Antibody substitutions against a winged helix-turn-helix protein

The starting design was an antibody Fv modelled against a winged helix-turn-helix domain-containing protein from Acinetobacter baumannii. Binding was judged solely from predicted interfaces, so structures and outcomes alike were computed, not measured.

Target: VIGIVSQNIDSPTNPVRFTHHKIQIHDLILDSATQTVVRAGNNIELPPIQFKLLKILMRQSPKVVTKQELMMELWGDEEPESDALRSHIYNLRKMVDKPFDPKLLHTVAGVGLKIALEDSAA

Starting design: VH: EVQLVESGGGVVQPGGSLRLSCVASGFTFSRTDMNWVRQAPGKGLEWVAFVGFGIDLKYYAESVRGRFTISRDDSKNTVFLQMDSLRPEDTAIYYCAKEPEVKDDDDDDSYFDHWGQGTLVTVSS VL: QSALTQPASVSGSPGQSITISCTGTSSEVGRLVVVSWYRQHPGEAPKAIIFDVSKRPSGISNRFSGSKFGNTASLTISGLQAEDEADYYCAAYLVFNRWLFGGGTKVTVL

Predicted starting complex, target first:
């Protein structure tokens, strides 16, 4: 029921064989069944594009997702200008990361973005 | 040189309406979050409203929610505050304030780095 | 109850150091991850003097420093000068791009 490290084991005798729709990284929880996001116990309302952006990054955590992969996943064959993605990343960061510590959303220069709980000294 | 010039203040009766404007120059307005902050005579600062760039997200202080509407027109480098159902407690100098211009993907400084000189709104009978 | 509490006034003599506190009274306000400080001289617009708890905008004297501990942010003015006499406000960035200002502190230079 809970988090990424908590997996559903689908077996005939397991009472929790109903699927779980939650992804959790540290105190960031995304529930795709209810379309909700919680960070540090705070409900965060996101526009649909930013919800999907967050979901993509969380599903791939801690791997880096390239900007090209994000654009394809969000817009498919109708790629918008690159500034559209920048605007959504900026606002997503302000909504789920900026008012909280530790930071979970990271830009990897020249590569892309990731969500991870890093052992950050900086 | 960054400039923010507010206008549209004046005297209005309770229940009336005003529309404030803030014309911006000296920075890339379309990459800058904008805010209104007010100060009643002899009182402290109160944040009023926010409008984001790009996707035009808007947020309001509880004291003005449902009565005030913030908006922006990037073609005119202007932010607006439509104030309806005005009350005597809305009497204040209204400042336009900008947050830092976003130039890079990892720019995330947030504070009010430049302020206008304000426009006075007086709500009285 | 969401409030940022500042002392109403603080005073000091020229050359001394003073500290202005800014305390968040709720879990949302008390996180104090993004805090800024503004100075306002009479009849003027506010001016930013500290952002992100402890950083100074360009052109702000290193006599101004910021810090936080627990649910309290602090502004320290060292080497107090007559021009430091003003009102000082803290502001905290909250969820959903909202901001909350403290009630302000009048600094008097004796």
């Amino acid at each position: 029921v809970i988090g990424i490290v908590s997996q559903n084991i689908d077996s005939p005798t397991n009472p929790v064989r109903f699927t779980h729709h939650k992804i959790q990284i540290h105190d960031l929880i995304l529930d795709s069944a209810t379309q909700t996001v919680v960070r540090a116990g705070n409900n965060i309302e996101l526009p649909p594009i930013q919800f999907k952006l967050l979901k993509i990054l969380m599903r791939q955590s801690p791997k880096v997702v390239t900007k090209q992969e994000l654009m394809m996943e969000l817009w498919g064959d109708e790629e918008p200008e690159s500034d559209a993605l920048r605007s959504h990343i900026y606002n997503l960061r302000k909504m789920v990361d900026k008012p909280f510590d530790p930071k979970l959303l990271h830009t990897v220069a020249g590569v892309g973005l990731k969500i991870a709980l890093e052992d950050s000294a900086a | 040189e960054v400039q923010l010039v507010e206008s549209g203040g004046g005297v209005v009766q309770p229940g009336g309406s005003l529309r404030l404007s803030c014309v911006a120059s000296g920075f890339t307005f379309s990459r800058t979050d904008m805010n209104w902050v007010r100060q009643a005579p002899g009182k402290g600062l109160e944040w009023v409203a926010f409008v984001g760039f790009g996707i035009d997200l808007k947020y309001y202080a509880e004291s003005v929610r449902g009565r005030f509407t913030i908006s922006r027109d990037d073609s005119k480098n202007t932010v607006f505050l439509q104030m309806d159902s005005l009350r005597p407690e809305d009497t204040a100098i209204y400042y336009c304030a900008k947050e830092p211009e976003v130039k890079d993907d990892d720019d995330d400084d947030s504070y009010f780095d430049h302020w206008g000189q304000g426009t006075l709104v007086t709500v009285s009978s | 109850q969401s409030a940022l509490t500042q002392p109403a006034s603080v005073s000091g003599s020229p050359g001394q150091s003073i500290t202005i506190s800014c305390t968040g009274t709720s879990s949302e306000v008390g996180r104090l991850v993004v805090v800024s400080w503004y100075r306002q001289h009479p009849g003027e617009a506010p001016k930013a003097i500290i952002f992100d708890v402890s950083k100074r905008p360009s052109g702000i004297s290193n006599r101004f420093s910021g810090s936080k501990f627990g649910n309290t942010a602090s502004l320290t003015i060292s080497g107090l000068q007559a021009e430091d006499e003003a009102d000082y406000y803290c502001a905290a960035y909250l969820v959903f791009n909202r901001w909350l200002f403290g009630g302000g502190t009048k600094v008097t230079v004796l």

Numbering runs sequentially along each chain. The heavy chain lay along the target helix from Asp83 to Met95. Heavy Asp33 and Glu99 formed salt bridges with target Lys94, while heavy Phe53 and Val102 packed against Tyr90. Acidic CDR-H3 residues also reached target Lys67, Arg86 and Lys98. The light chain covered the target loops around Ile44 and Pro99.

Step 1. The first variant was heavy I55G + light V33N. Heavy Ile55 had rested against target Asn91, and light Val33 against Pro99, Phe100 and Asp101. Its predicted affinity was lower than that of the starting design, which remained the current lead. Gly55 made no steady contact, Asn33 hydrogen-bonded to the Pro99 backbone, and light Arg31 left Phe100. Lost nonpolar packing at either position may have outweighed the new bonding.

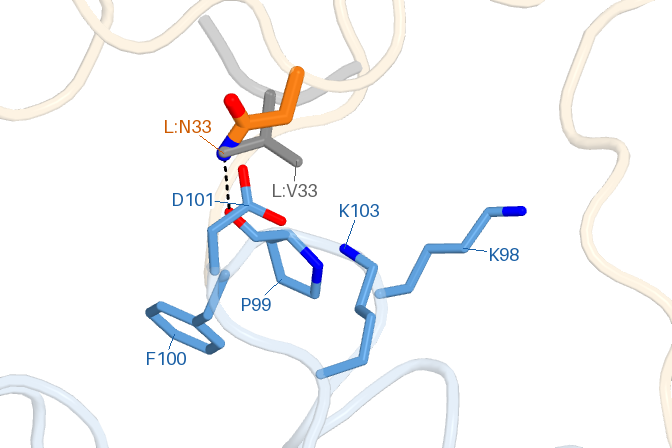
Light V33N near target Pro99, Phe100 and Asp101, with the old side chain gray, the new one orange and target residues blue. The close-ups each come from a single predicted structure, whose polar contacts are dashed; a bond that most other predictions lack is treated as absent in the text.

Step 2. Next came heavy D107L + light Y93D. Heavy Asp107 had only grazed target Tyr90, whereas light Tyr93 lay against Lys94, Lys98 and Pro99 and hydrogen-bonded to the Lys94 backbone. Following these substitutions, the complex showed greatly impaired predicted binding, and both were dropped. The variant could not be placed with confidence, so its contacts were unknown. Losing the aromatic ring was a plausible cause, but Leu107 may have contributed.

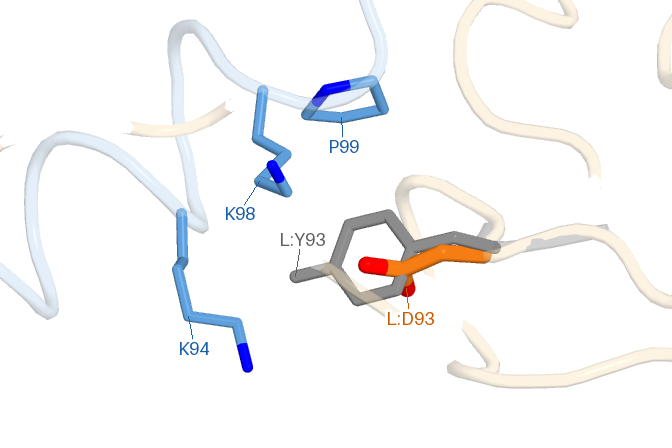
Light Y93D, laid onto the earlier design's pose, beside target Lys94, Lys98 and Pro99.

Step 3. Heavy R31K changed a CDR-H1 arginine that paired with target Asp83 but sat near the like charge of Arg86. Under this substitution, the modelled interface became stronger, and the variant became the current lead. Lys31 kept the salt bridge, packed against Asp83 and hydrogen-bonded to Ser87, while heavy Lys103 gained a backbone hydrogen bond to Arg86. The slimmer lysine probably reached the acid with less repulsion from Arg86.

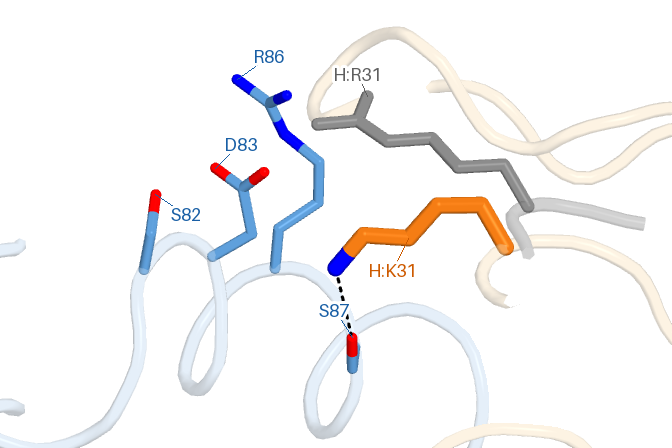
Heavy R31K among target Asp83, Arg86 and Ser87.

Step 4. Heavy S110F replaced a CDR-H3 serine that just brushed target Lys94 and Lys98. Once it was in the sequence, predicted affinity was far lower, and serine was retained. Phe110 packed against both lysines and Tyr90, but heavy Asp33 lost its packing on Tyr90, and heavy Asp105 its salt bridges to Lys67 and Arg86. Although heavy Asp106 found Arg93, the bulky ring seemed to have unsettled the loop.

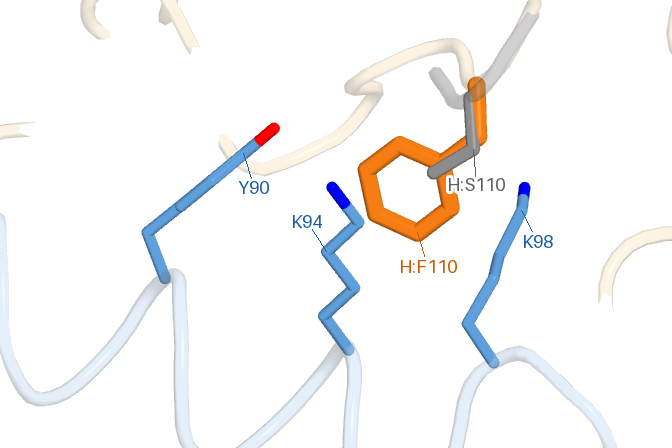
Heavy S110F beside target Tyr90, Lys94 and Lys98.

Step 5. Heavy D107L + S110D altered residues at the margin of contact, Asp107 by target Tyr90 and Ser110 by Lys94 and Lys98. Much weaker binding was computed, and the pair was discarded. Asp110 formed salt bridges with both lysines, Leu107 had no lasting contact, and heavy Val102 left Arg86. Attractive charge pairs were thus no guarantee of a predicted gain. Either substitution might have disturbed the loop's shape.

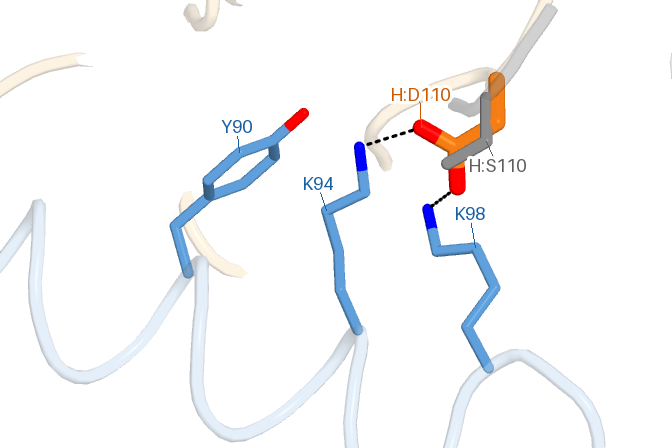
Heavy S110D near target Tyr90, Lys94 and Lys98.

Step 6. Heavy S110G removed the side chain that skimmed target Lys94 and Lys98. The variant's predicted affinity was far below that of the current lead, so it was set aside. Gly110 still grazed Lys98, and heavy Asp105 lost its salt bridge to Arg86. So small a contact change hardly explained the drop. Serine may have supported the CDR-H3 conformation in a way that flexible glycine could not.

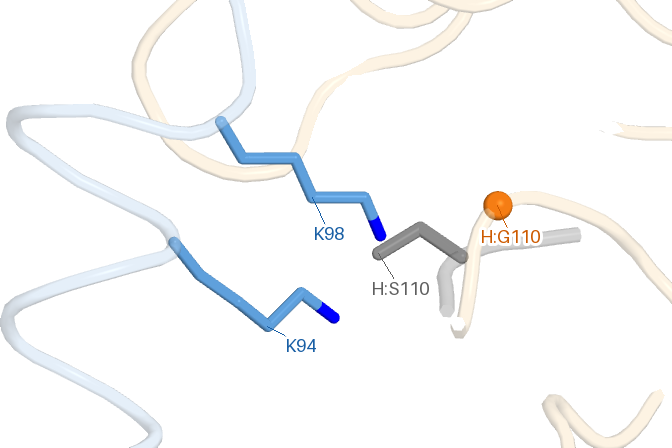
Heavy S110G near target Lys94 and Lys98.

Step 7. Light Y93F + F96N changed CDR-L3, where Tyr93 packed against target Lys94, Lys98 and Pro99 and bonded to the Lys94 backbone, and Phe96 touched Ile44. Following the change, the modelled complex showed improved binding, and both substitutions entered the current lead. Phe93 kept the packing without the hydrogen bond. Asn96 hydrogen-bonded to the backbone of Asn43 and Glu45 and packed against Glu45 and Met95, while heavy Tyr59 also bonded to the Glu45 backbone. An amide probably suited this loop's exposed backbone, although neither substitution was tested alone.

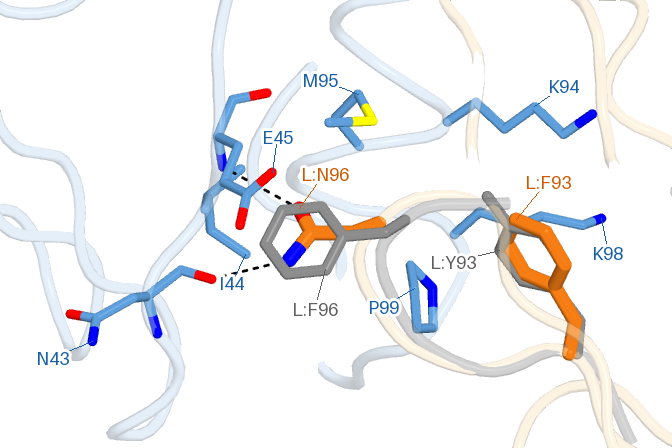
Light Y93F + F96N with target Asn43, Glu45, Lys94, Met95, Lys98 and Pro99.

Step 8. In heavy L57Q + S110T, the outgoing Leu57 had lain against target Pro47, and Ser110 had brushed Lys94 and Lys98. Under these substitutions, the predicted interface grew stronger, and both were carried forward. Gln57 stayed on Pro47 and added a hydrogen bond to Gln50, while Thr110 remained marginal. The new bond may have helped, or threonine may have steadied CDR-H3 while preserving a small hydroxyl side chain.

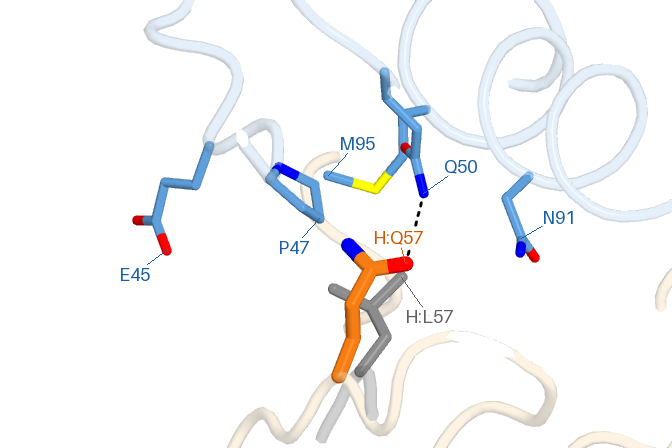
Heavy L57Q beside target Pro47, Gln50 and Asn91.

Step 9. Heavy Y59R + light V34E introduced charges. Heavy Tyr59 had bonded to the target Glu45 backbone and packed against Glu45 and Met95, and light Val34 had touched Lys98. With both in the sequence, expected affinity was about unchanged, and the current lead stood. Arg59 formed a salt bridge with Glu45, and Glu34 with Lys98. However, heavy Lys31, Gln57 and Asp105 lost their bonds to Asp83, Gln50 and Lys67, respectively, so gains and losses may have cancelled.

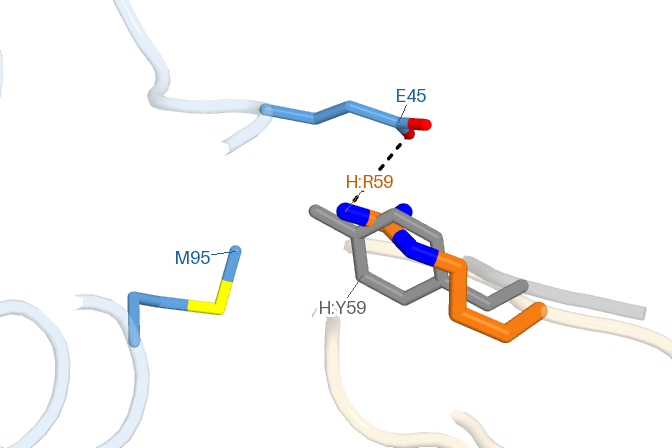
Heavy Y59R near target Glu45 and Met95.

Step 10. Heavy F53Y + light R31K replaced a phenylalanine lying on target Ser87 and Tyr90 and an arginine lying on Phe100. Computed binding was essentially unaltered, and neither was adopted. Tyr53 made the same contacts, while light Lys31 had no steady partner. The added hydroxyl appeared to offer little, and the arginine's contact seemed dispensable.

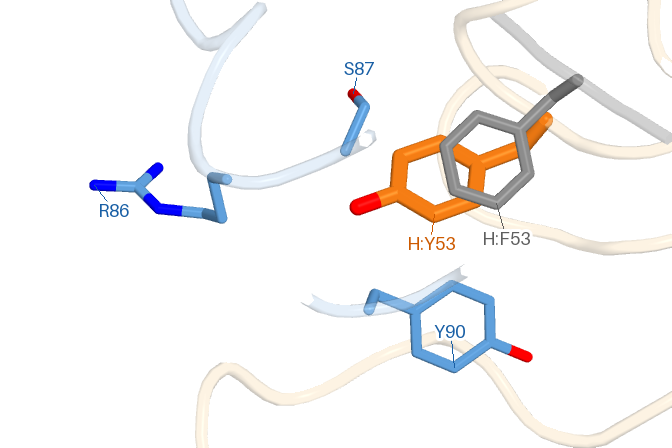
Heavy F53Y with target Arg86, Ser87 and Tyr90.

Step 11. Heavy F50Y + light E28D involved residues that scarcely reached target Lys94 and Asn42, respectively. The variant's predicted affinity roughly matched that of the current lead, which was kept. Both replacements stayed peripheral, with Tyr50 also grazing Asn91, and light Asn97 lost its hydrogen bond to Lys94. These conservative changes probably lay too far out to matter much.

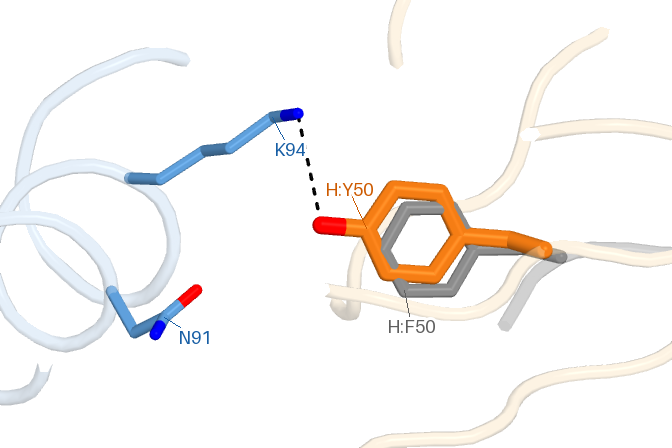
Heavy F50Y near target Asn91 and Lys94.

Step 12. Heavy Q57L + D106E exchanged the glutamine touching target Pro47 and bonded to Gln50, along with an aspartate skirting Arg93 and Thr107. Following these substitutions, modelled binding was much the same, and they were not kept. Leu57 packed against Pro47 and Asn91, and Glu106 against Thr107. The Gln50 bond therefore looked replaceable, which cautioned against crediting Gln57 alone for step 8.

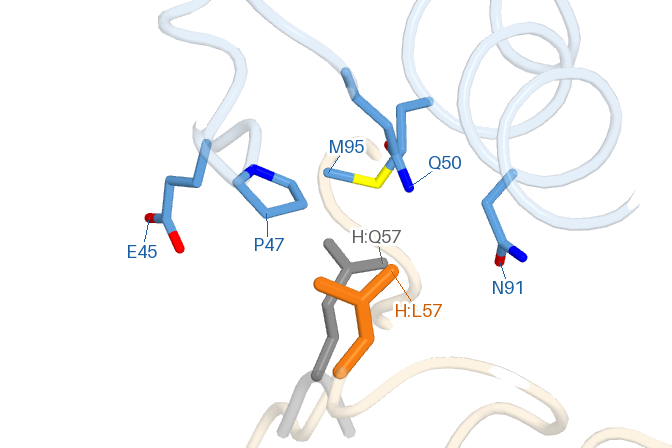
Heavy Q57L beside target Pro47, Gln50 and Asn91.

Step 13. Heavy D104S + D105E altered the acidic stretch of CDR-H3. Asp104 had grazed target Arg86, while Asp105 paired with Lys67, packed against Arg86 and Ile89, and made a backbone hydrogen bond with Arg93. Under this pair, the predicted interface was neither clearly stronger nor weaker, leaving the current lead in place. Glu105 reproduced those contacts, and Ser104 stayed marginal. Position 105 apparently accepted either acid.

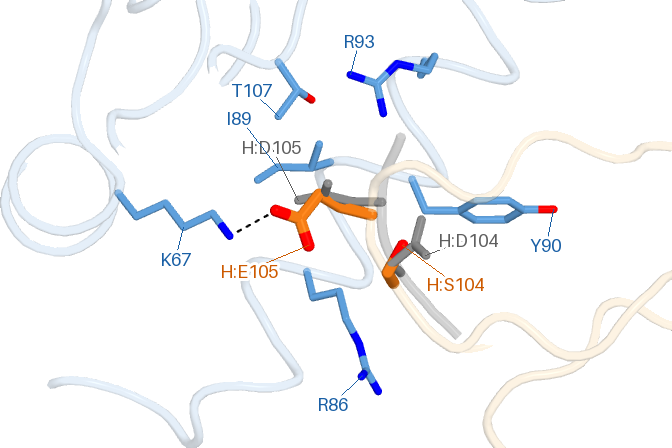
Heavy D104S + D105E near target Lys67, Arg86, Ile89 and Arg93.

Step 14. Light L94A + N96S shortened CDR-L3 side chains. Leu94 had brushed target Pro99, while Asn96 bonded to the Asn43 and Glu45 backbone and packed against Ile44, Glu45 and Met95. Once these were in the sequence, predicted affinity was lower, and both were rejected. Ala94 remained peripheral, Ser96 only grazed Asn43 and Met95, and heavy Tyr59 lost its bond to Glu45. Serine was probably too short to engage the loop, though Ala94 may have shared responsibility.

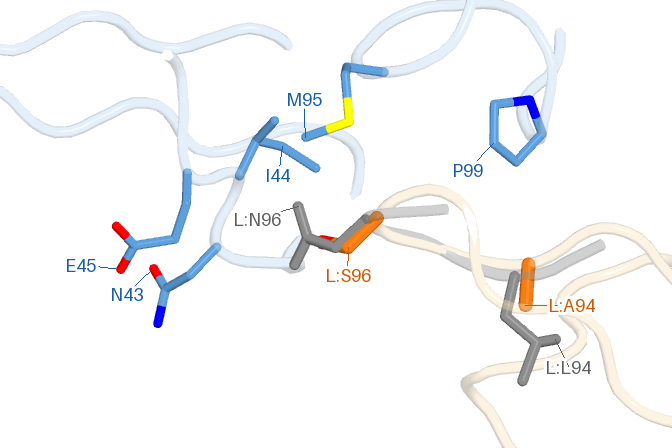
Light L94A + N96S near target Asn43, Ile44, Glu45, Met95 and Pro99.

The best design overall came from step 8 and carried heavy R31K + L57Q + S110T and light Y93F + F96N. Its interface was modelled confidently, and its predicted binding was far better than that of the starting design.

Final design: VH: EVQLVESGGGVVQPGGSLRLSCVASGFTFSKTDMNWVRQAPGKGLEWVAFVGFGIDQKYYAESVRGRFTISRDDSKNTVFLQMDSLRPEDTAIYYCAKEPEVKDDDDDDTYFDHWGQGTLVTVSS VL: QSALTQPASVSGSPGQSITISCTGTSSEVGRLVVVSWYRQHPGEAPKAIIFDVSKRPSGISNRFSGSKFGNTASLTISGLQAEDEADYYCAAFLVNNRWLFGGGTKVTVL

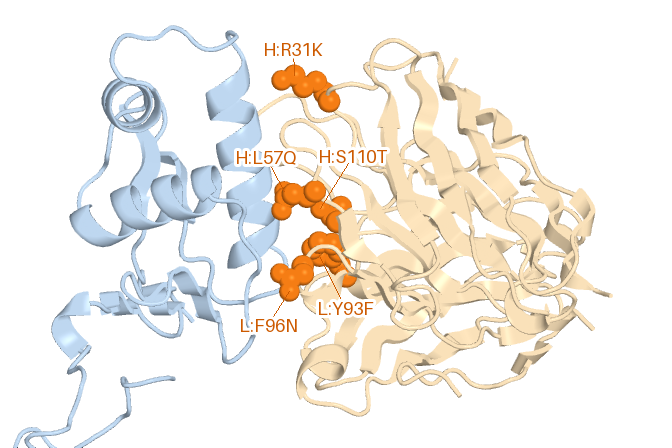
The final complex, with the target pale blue, the binder pale orange and side chains that differ from the start as orange spheres.

For this target, the predictions favored acids facing its lysines: heavy Asp33 and Glu99 at Lys94, and either acid at heavy 105 near Lys67. Lysine was preferred to arginine at heavy 31, opposite Asp83. The favored design packed heavy Phe53 and Val102 against Tyr90, heavy Ile55 by Pro47, Ile49 and His88, and light Val33 against Pro99 and Phe100. It kept an aromatic ring at light 93 across Lys94, Lys98 and Pro99, and placed asparagine at light 96 against the backbone of Asn43 and Glu45.

Heavy 110 fared best as serine or threonine, and the predictions argued against phenylalanine or glycine there. Heavy Leu107, heavy Asp110 and light Asp93 were also suspect, as was trimming heavy 55 or light 96, although these were tested only in pairs. Extra salt bridges brought no predicted gain when established contacts gave way elsewhere.